Scientist: The target is UPF0301 protein Arad_1256 from Rhizobium rhizogenes: MSLSTLKNRRERGLLDGQFLIAMPGMEDRNFNRTVIYICAHSDAGAMGFVINRAQNLTFTDVLLHLDMIKDDDAIVLPPVARDFPIQTGGPVESGRGFVLHSDDYLSDGSIPVSDDISLTATLDIVRAISRGSGPKRATMLLGYAGWGAGQLEAEIGSNGWLNCPANEELIFDRSLDDKYERALALMGINAAMLSPHAGHA

The starting minibinder is: SRAERILHIVRILMELIEKWEDGGFKLLAERMIESRLRRAGEEDKPDLRELLRLVKEYGGDIPRMKEVLKEQEEKYEREAQ

The two are predicted to dock like this:
């Protein structure tokens, strides 16, 4: 992706490559206190992933569900596979895995979403991770966040979201619980500044 | 074979267009095909350039793009036999 292309898209108000940060008034339980990385935005809609919510599933559970291993084989997985992070990406297609990852791994179905990051949802990357030959940096996201035509723009206009350029190190950081505050900090904002009840004494 | 490799890519695009109901298809498809072009053998490049041209021309018109992708699938299914 070229810098001139990104500049033109930002000048048109498009949010590819940005974080959305949920405002405190966000009552939707899918999105309250979330940080979303926007992968695509156009006149017809937008797509992104929550990056700060864990799943209660392990990568081993994913492999078992996909019939890629048997129960007896789970203990022999390499540590990088057993510890591979599974996160909630959003409510749309919530049973489907999408992998955000570094470009040292690419396949036919890999889609560049930034200079150094691609999105892959085909089974080849799951197999590669299970064998210890996957990308150097990656996370699996179950489901995604989707917006229809004009919907994201309207939500921004209604102060549902703050937005700022994404920080790639924050995308892959495994410390999920502090990502909301860290994303606000990219904008120079303390979370207490947003909540009417912040600053419990 | 070449036809089978291109058919696989067409089917990925068909899956992408059905699942990306929110309008990111053209951009994501262009990115995917351009990445594939950089990695492709010379025998595959003419087909990938044509797919890219079709996405650039029709990818903003989702109903029309679905028809185009179906036509491409049928073409490469026939060639793969």
């Amino acid at each position: 992706m070229s810098l001139s292309t990104l500049k033109n898209r930002r000048e048109r108000g498009l949010l590819d490559g940005q974080f959305l940060i949920a405002m405190p008034g966000m009552e939707d339980r899918n999105f309250n206190r979330t940080v979303i990385y926007i992968c695509a935005h156009s006149d017809a809609g937008a797509m992104g992933f929550v990056i700060n919510r864990a799943q209660n599933l392990t990568f081993t559970d994913v492999l078992l569900h996909l019939d890629m291993i048997k129960d007896d084989d789970a203990i022999v997985l390499p540590p990088v596979a057993r510890d591979f992070p599974i996160q909630t990406g959003g409510p749309v297609e919530s049973g489907r895995g999408f992998v955000l990852h570094s470009d040292d791994y690419l396949s036919d179905g890999s889609i560049p979403v930034s200079d150094d990051i691609s999105l892959t949802a085909t089974l080849d990357i799951v197999r590669a991770i299970s064998r210890g030959s996957g990308p150097k940096r990656a996370t699996m996201l179950l489901g995604y966040a989707g917006w229809g035509a004009g919907q994201l723009e309207a939500e921004i206009g209604s102060n549902g979201w703050l937005n700022c350029p994404a920080n790639e190190e924050l995308i892959f950081d495994r410390s999920l619980d502090d990502k909301y505050e860290r994303a606000l900090a990219l904008m120079g904002i303390n979370a207490a500044m947003l909540s009417p009840h912040a600053g419990h004494a | 074979s070449r036809a089978e490799r291109i058919l696989h890519i067409v089917r990925i695009l068909m899956e992408l267009i059905e699942k990306w109901e929110d309008g990111g298809f053209k951009l994501l498809a262009e990115r995917m095909i351009e990445s594939r072009l950089r990695r492709a053998g010379e025998e595959d490049k003419p087909d990938l350039r044509e797919l890219l041209r079709l996405v650039k021309e029709y990818g903003g018109d989702i109903p029309r793009m679905k028809e185009v992708l179906k036509e491409q699938e049928e073409k490469y299914e026939r060639e793969a036999q």

Colleague: All structures and outcomes here come from computation rather than measurement.

Scientist: What do the binder changes E21Q and L28R do?

Colleague: Glu21, in the loop, has no steady partner; Leu28, in helix 2, rests against target Ala40 and Ile111. This mutant is predicted to be very damaging, with no reliable placement. Arginine probably suits that nonpolar patch poorly, though neither change is isolated.

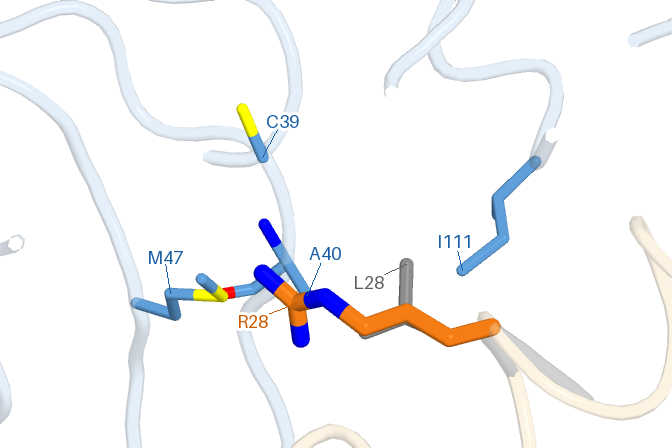
L28R, overlaid on the parent's pose, with old side chain gray, new orange, and target Ala40, Met47 and Ile111 blue. Only one of the repeated predictions is pictured each time, with dashes for its possible hydrogen bonds; the description keeps to bonds found in a majority of the models.

Scientist: And L28V with R38K?

Colleague: These replace that same leucine and Arg38, which grazes target Pro112. The pair is expected to reduce affinity sharply, again leaving placement uncertain. Valine may lack leucine's reach, but Lys38 could contribute.

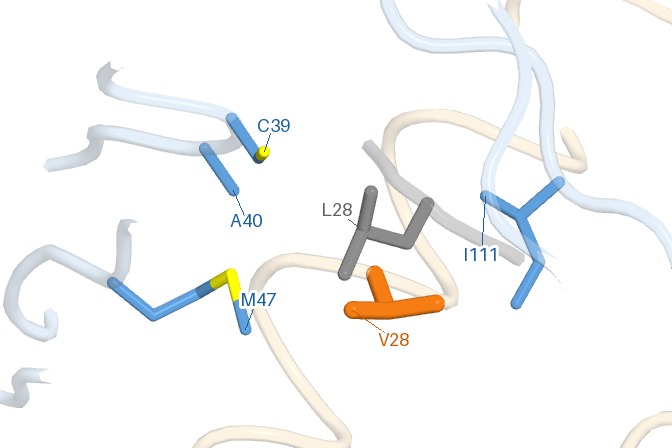
L28V beside target Ala40 and Ile111.

Scientist: What about G24V?

Colleague: Loop residue Gly24 only brushes target Ser42. The change is predicted to boost binding greatly, so this mutant becomes the parent. Val24 nestles against target Ala40, Ala46 and Met47, apparently filling nonpolar space that glycine leaves empty. Binder Ile12 and Trp20 also gain contacts.

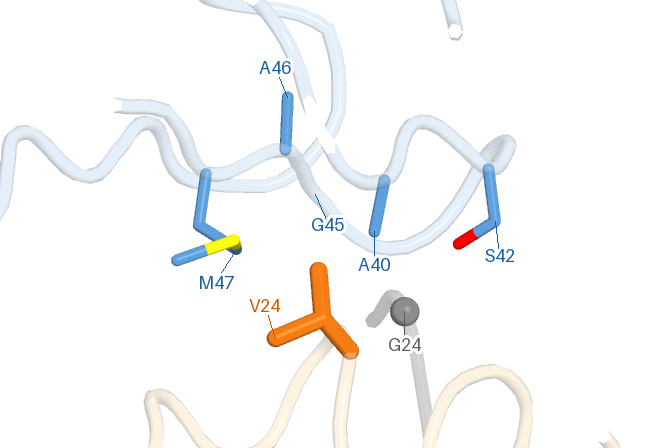
G24V among target Ala40, Ala46 and Met47.

Scientist: How do R31A and R38Y fare?

Colleague: Arg31 forms a salt bridge with target Asp16, hydrogen-bonds to Cys39's backbone and touches Met1, Ile111 and Pro112; binder Arg38 makes only glancing contacts. This mutant is expected to be a far weaker binder, and no dependable pose emerges. Losing Arg31's network is a plausible cause, although Tyr38 may share responsibility.

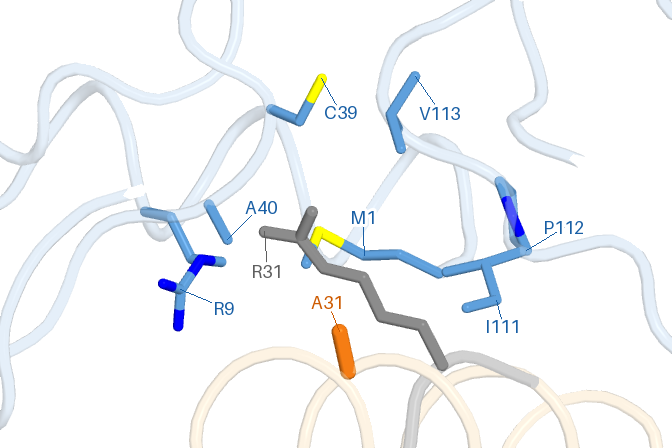
R31A near target Met1, Cys39 and Pro112.

Scientist: Suppose we combine K19W and G23L?

Colleague: Lys19 lies against target Arg96 and hydrogen-bonds with Ala121 and Tyr144, while binder Gly23's backbone bonds to target Ser42. The combination is predicted to be very harmful. No convincing pose remains, perhaps because bulky side chains crowd the interface or distort the loop.

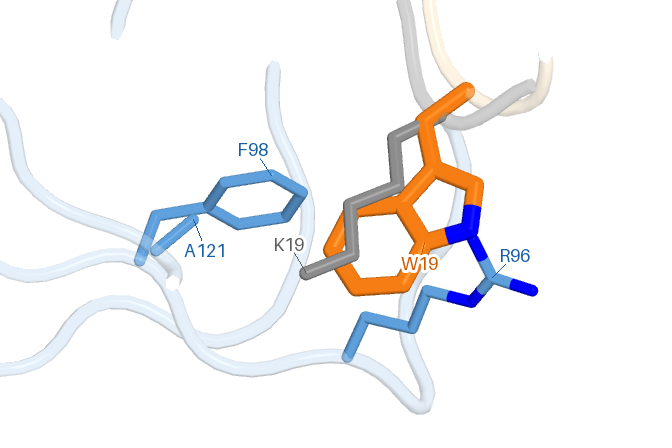
K19W, overlaid on the parent's pose, near target Arg96, Phe98 and Ala121.

Scientist: What happens with L16F and L27S?

Colleague: Leu16 skims target Ile111, and Leu27 contacts target Arg9 and Ala40. The pair is predicted to be tolerated, without advantage, so the parent stays. Phe16 meets target Gly109 and Ile111, whereas Ser27 scarcely reaches target Ala40. Gains and losses may cancel.

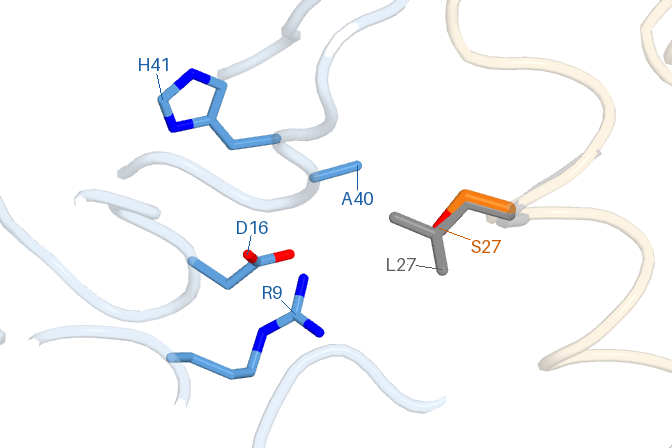
L27S beside target Arg9 and Ala40.

Scientist: And M32Y alone?

Colleague: Met32, in helix 2, sits against target Gly109 and Ile111. Tyrosine is predicted to diminish binding substantially. It keeps the Ile111 contact and bonds to target Asp108's backbone, but binder Ile9, Ile12 and Lys19 lose contacts. The rigid ring may shift the binder where flexible methionine fits.

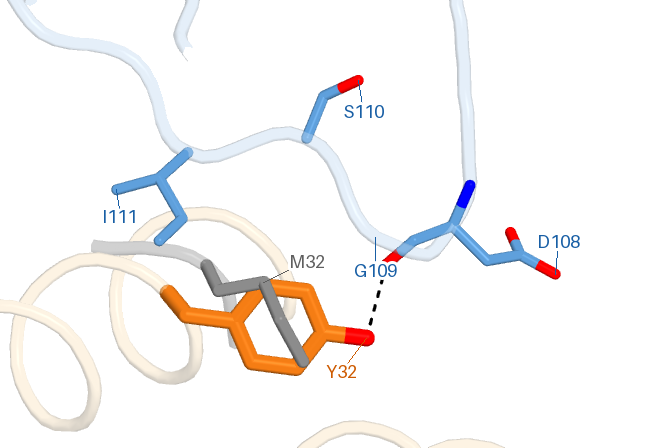
M32Y alongside target Asp108, Gly109 and Ile111.

Scientist: Back in the loop, what does V24D do?

Colleague: Val24 covers target Ala40, Ala46 and Met47. Aspartate is expected to reduce affinity severely, and the binder cannot be placed reliably. Burying a charge among nonpolar side chains is probably too costly.

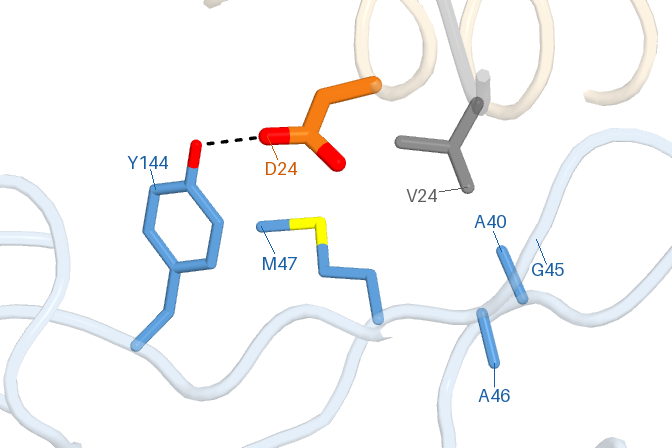
V24D among target Ala40, Ala46 and Met47.

Scientist: And V24I?

Colleague: Replacing the same valine on that patch is predicted to be very damaging here too. Ile24 keeps those partners and adds target Gly45, but binder Trp20, Glu21 and Leu27 lose contacts. Even one extra carbon may push neighbouring residues out of position.

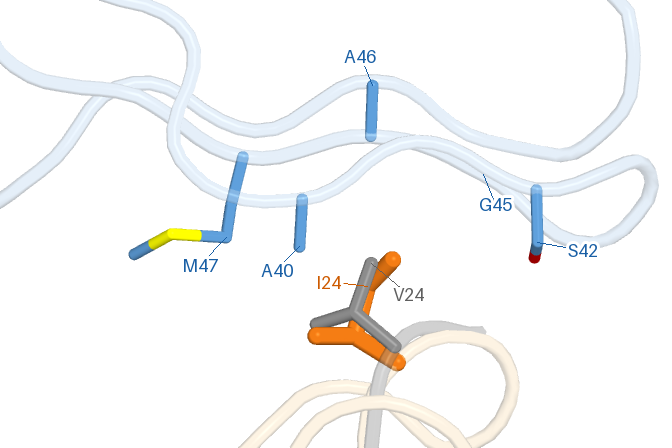
V24I near target Ala40, Gly45, Ala46 and Met47.

Scientist: How about E18W?

Colleague: Glu18, in helix 1, hardly reaches target Glu93. The change is predicted to be harmless but no improvement, and is not kept. Trp18 finds no lasting partner, suggesting a peripheral position.

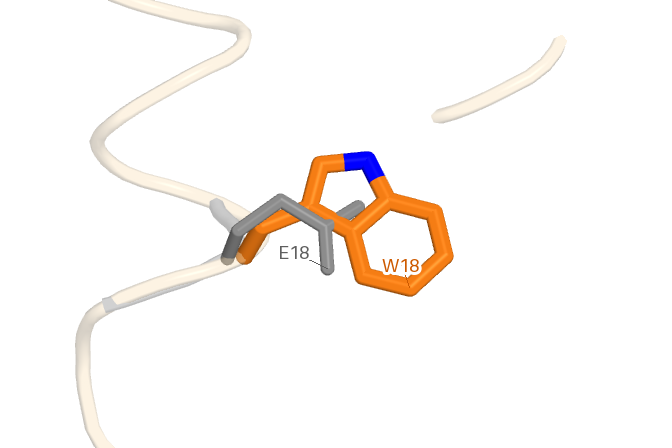
E18W, with no target residue close enough to draw.

Scientist: What comes of L27Q with R36L?

Colleague: Leu27 touches target Arg9 and Ala40; Arg36 forms a salt bridge with target Asp108. Together the changes are expected to enhance affinity, and both enter the parent. Gln27 retains target Ala40 and hydrogen-bonds to Asp16 and His41's backbone. Binder Leu36 still touches target Asp108, without the charge pairing. Glutamine's bonds may outweigh that loss, but the contributions cannot be separated.

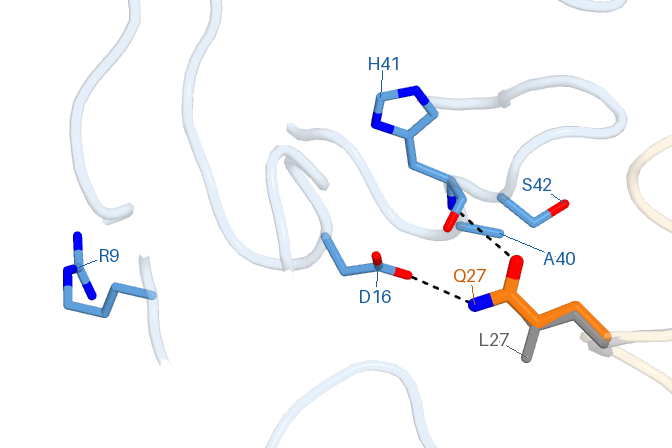
L27Q beside target Asp16, Ala40 and His41.

Scientist: Then what about Q27R?

Colleague: This replaces the glutamine bonded to target Asp16 and His41, and the mutant is expected to be a weaker binder. Arg27 makes a salt bridge with target Asp16 but loses the His41 bond and presses against positively charged Arg9. Repulsion and lost contacts probably outweigh the bridge.

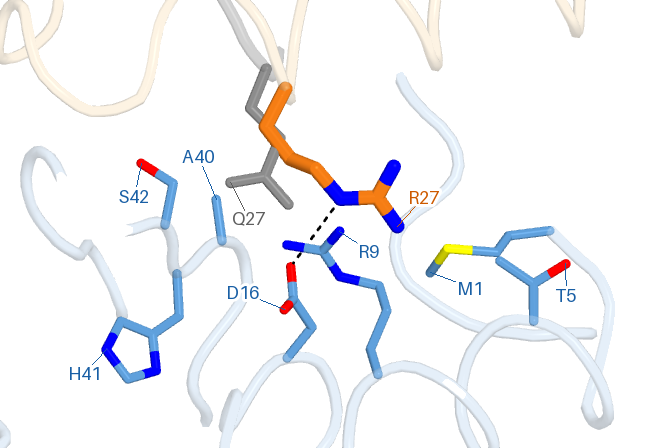
Q27R near target Arg9, Asp16 and His41.

Scientist: And Q27M with R38L?

Colleague: Gln27 holds those same hydrogen bonds, while Arg38 grazes target Pro112. The pair is predicted to diminish binding greatly. Met27 lies against target Ala40, His41, Gly45 and Ala46; binder Leu38 has no steady contact. Packing may be a poor substitute for glutamine's bonds. However, every mutant replacing Arg38 fares badly, so it could matter more than its contacts suggest.

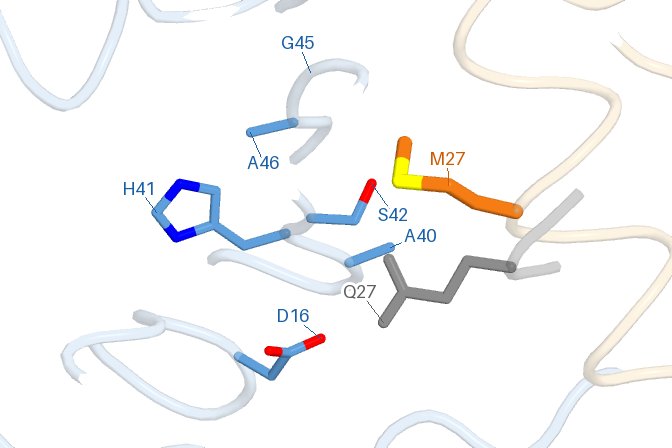
Q27M among target Asp16, Ala40, His41 and Ala46.

Scientist: What do K19A and W20V do together?

Colleague: Lys19 sits by the like-charged target Arg96 and bonds with Ala121 and Tyr144. Binder Trp20 contacts target Met47, Phe98 and Tyr144. The pair is predicted to be advantageous, and both changes carry forward. Ala19 loses the bond to target Ala121 but keeps the Arg96 contact and the backbone bond to Tyr144. Binder Val20 touches only target Met47. Relief of repulsion or crowding could explain the gain; neither change is tested alone.

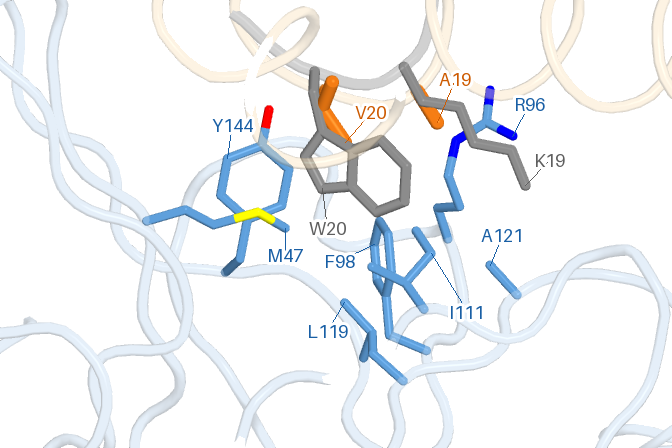
K19A and W20V near target Met47, Arg96, Phe98 and Tyr144.

Scientist: How do E18D and E21W compare with that parent?

Colleague: Glu18 brushes target Glu93 and Arg96; Glu21 touches target Val92 and Tyr144, bonding to the latter through its backbone. Affinity is expected to stay about level, so the parent stands. Trp21 adds target Met47, Gly146 and Trp147, while binder Asp18 remains marginal. The contacts do not explain the lack of benefit.

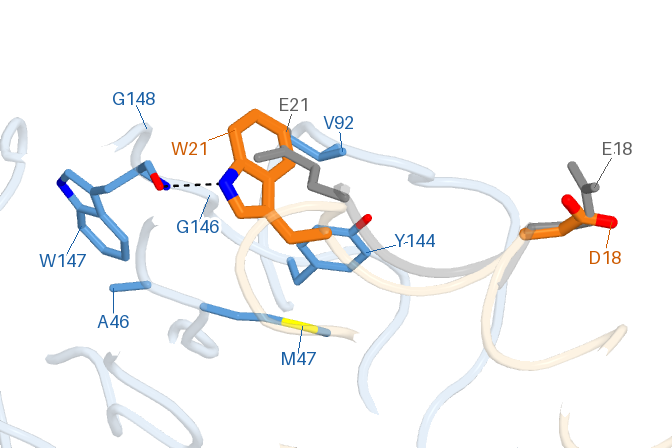
E21W and E18D, with target Met47, Val92, Tyr144 and Trp147.

Scientist: And L16Y?

Colleague: Leu16 rests on target Ile111. Tyrosine is predicted to be tolerated, with no clear gain, and is not adopted. It keeps that contact and hydrogen-bonds to the backbones of target Gly109 and Ala121. Those bonds may only repay the cost of removing its hydroxyl from water.

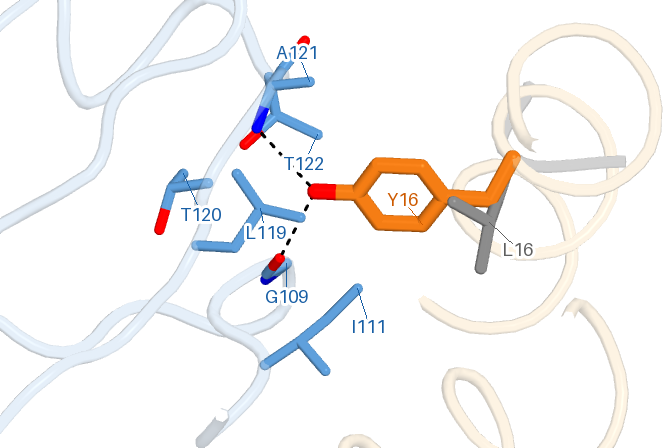
L16Y beside target Gly109, Ile111 and Ala121.

Scientist: Which design is best overall?

Colleague: The one carrying K19A, W20V, G24V, L27Q and R36L, which is expected to be a much stronger binder than the start: SRAERILHIVRILMELIEAVEDGVFKQLAERMIESLLRRAGEEDKPDLRELLRLVKEYGGDIPRMKEVLKEQEEKYEREAQ

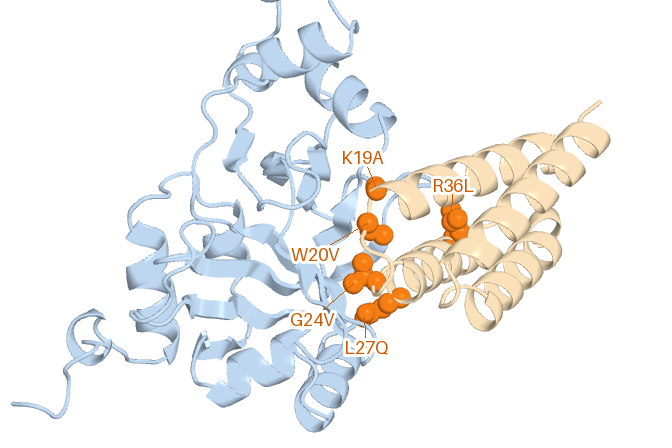
The final complex, with target pale blue, binder pale orange and side chains differing from the start as orange spheres.

Scientist: So what does this target want from a binder?

Colleague: The predictions favor closely fitted nonpolar side chains over target Ala40, Ala46, Met47 and Ile111. The clearest cases are binder Val24, where glycine, isoleucine and aspartate all do far worse, and Met32, preferred to tyrosine. Leu28 also appears important, though that evidence comes from paired changes.

Beside this patch, they favor hydrogen-bond donors, binder Gln27 and Arg31, facing target Asp16 and the backbones of His41 and Cys39. The smaller binder pair Ala19 and Val20 is preferred near target Arg96, Tyr144 and Met47. Binder positions 16, 18 and 21 accept aromatic rings without evident benefit.

They argue against charge or extra bulk at position 24, adding positive charge beside target Arg9, and assuming binder Arg38 is dispensable. Extra contacts alone do not ensure stronger predicted binding, especially when they cost contacts elsewhere.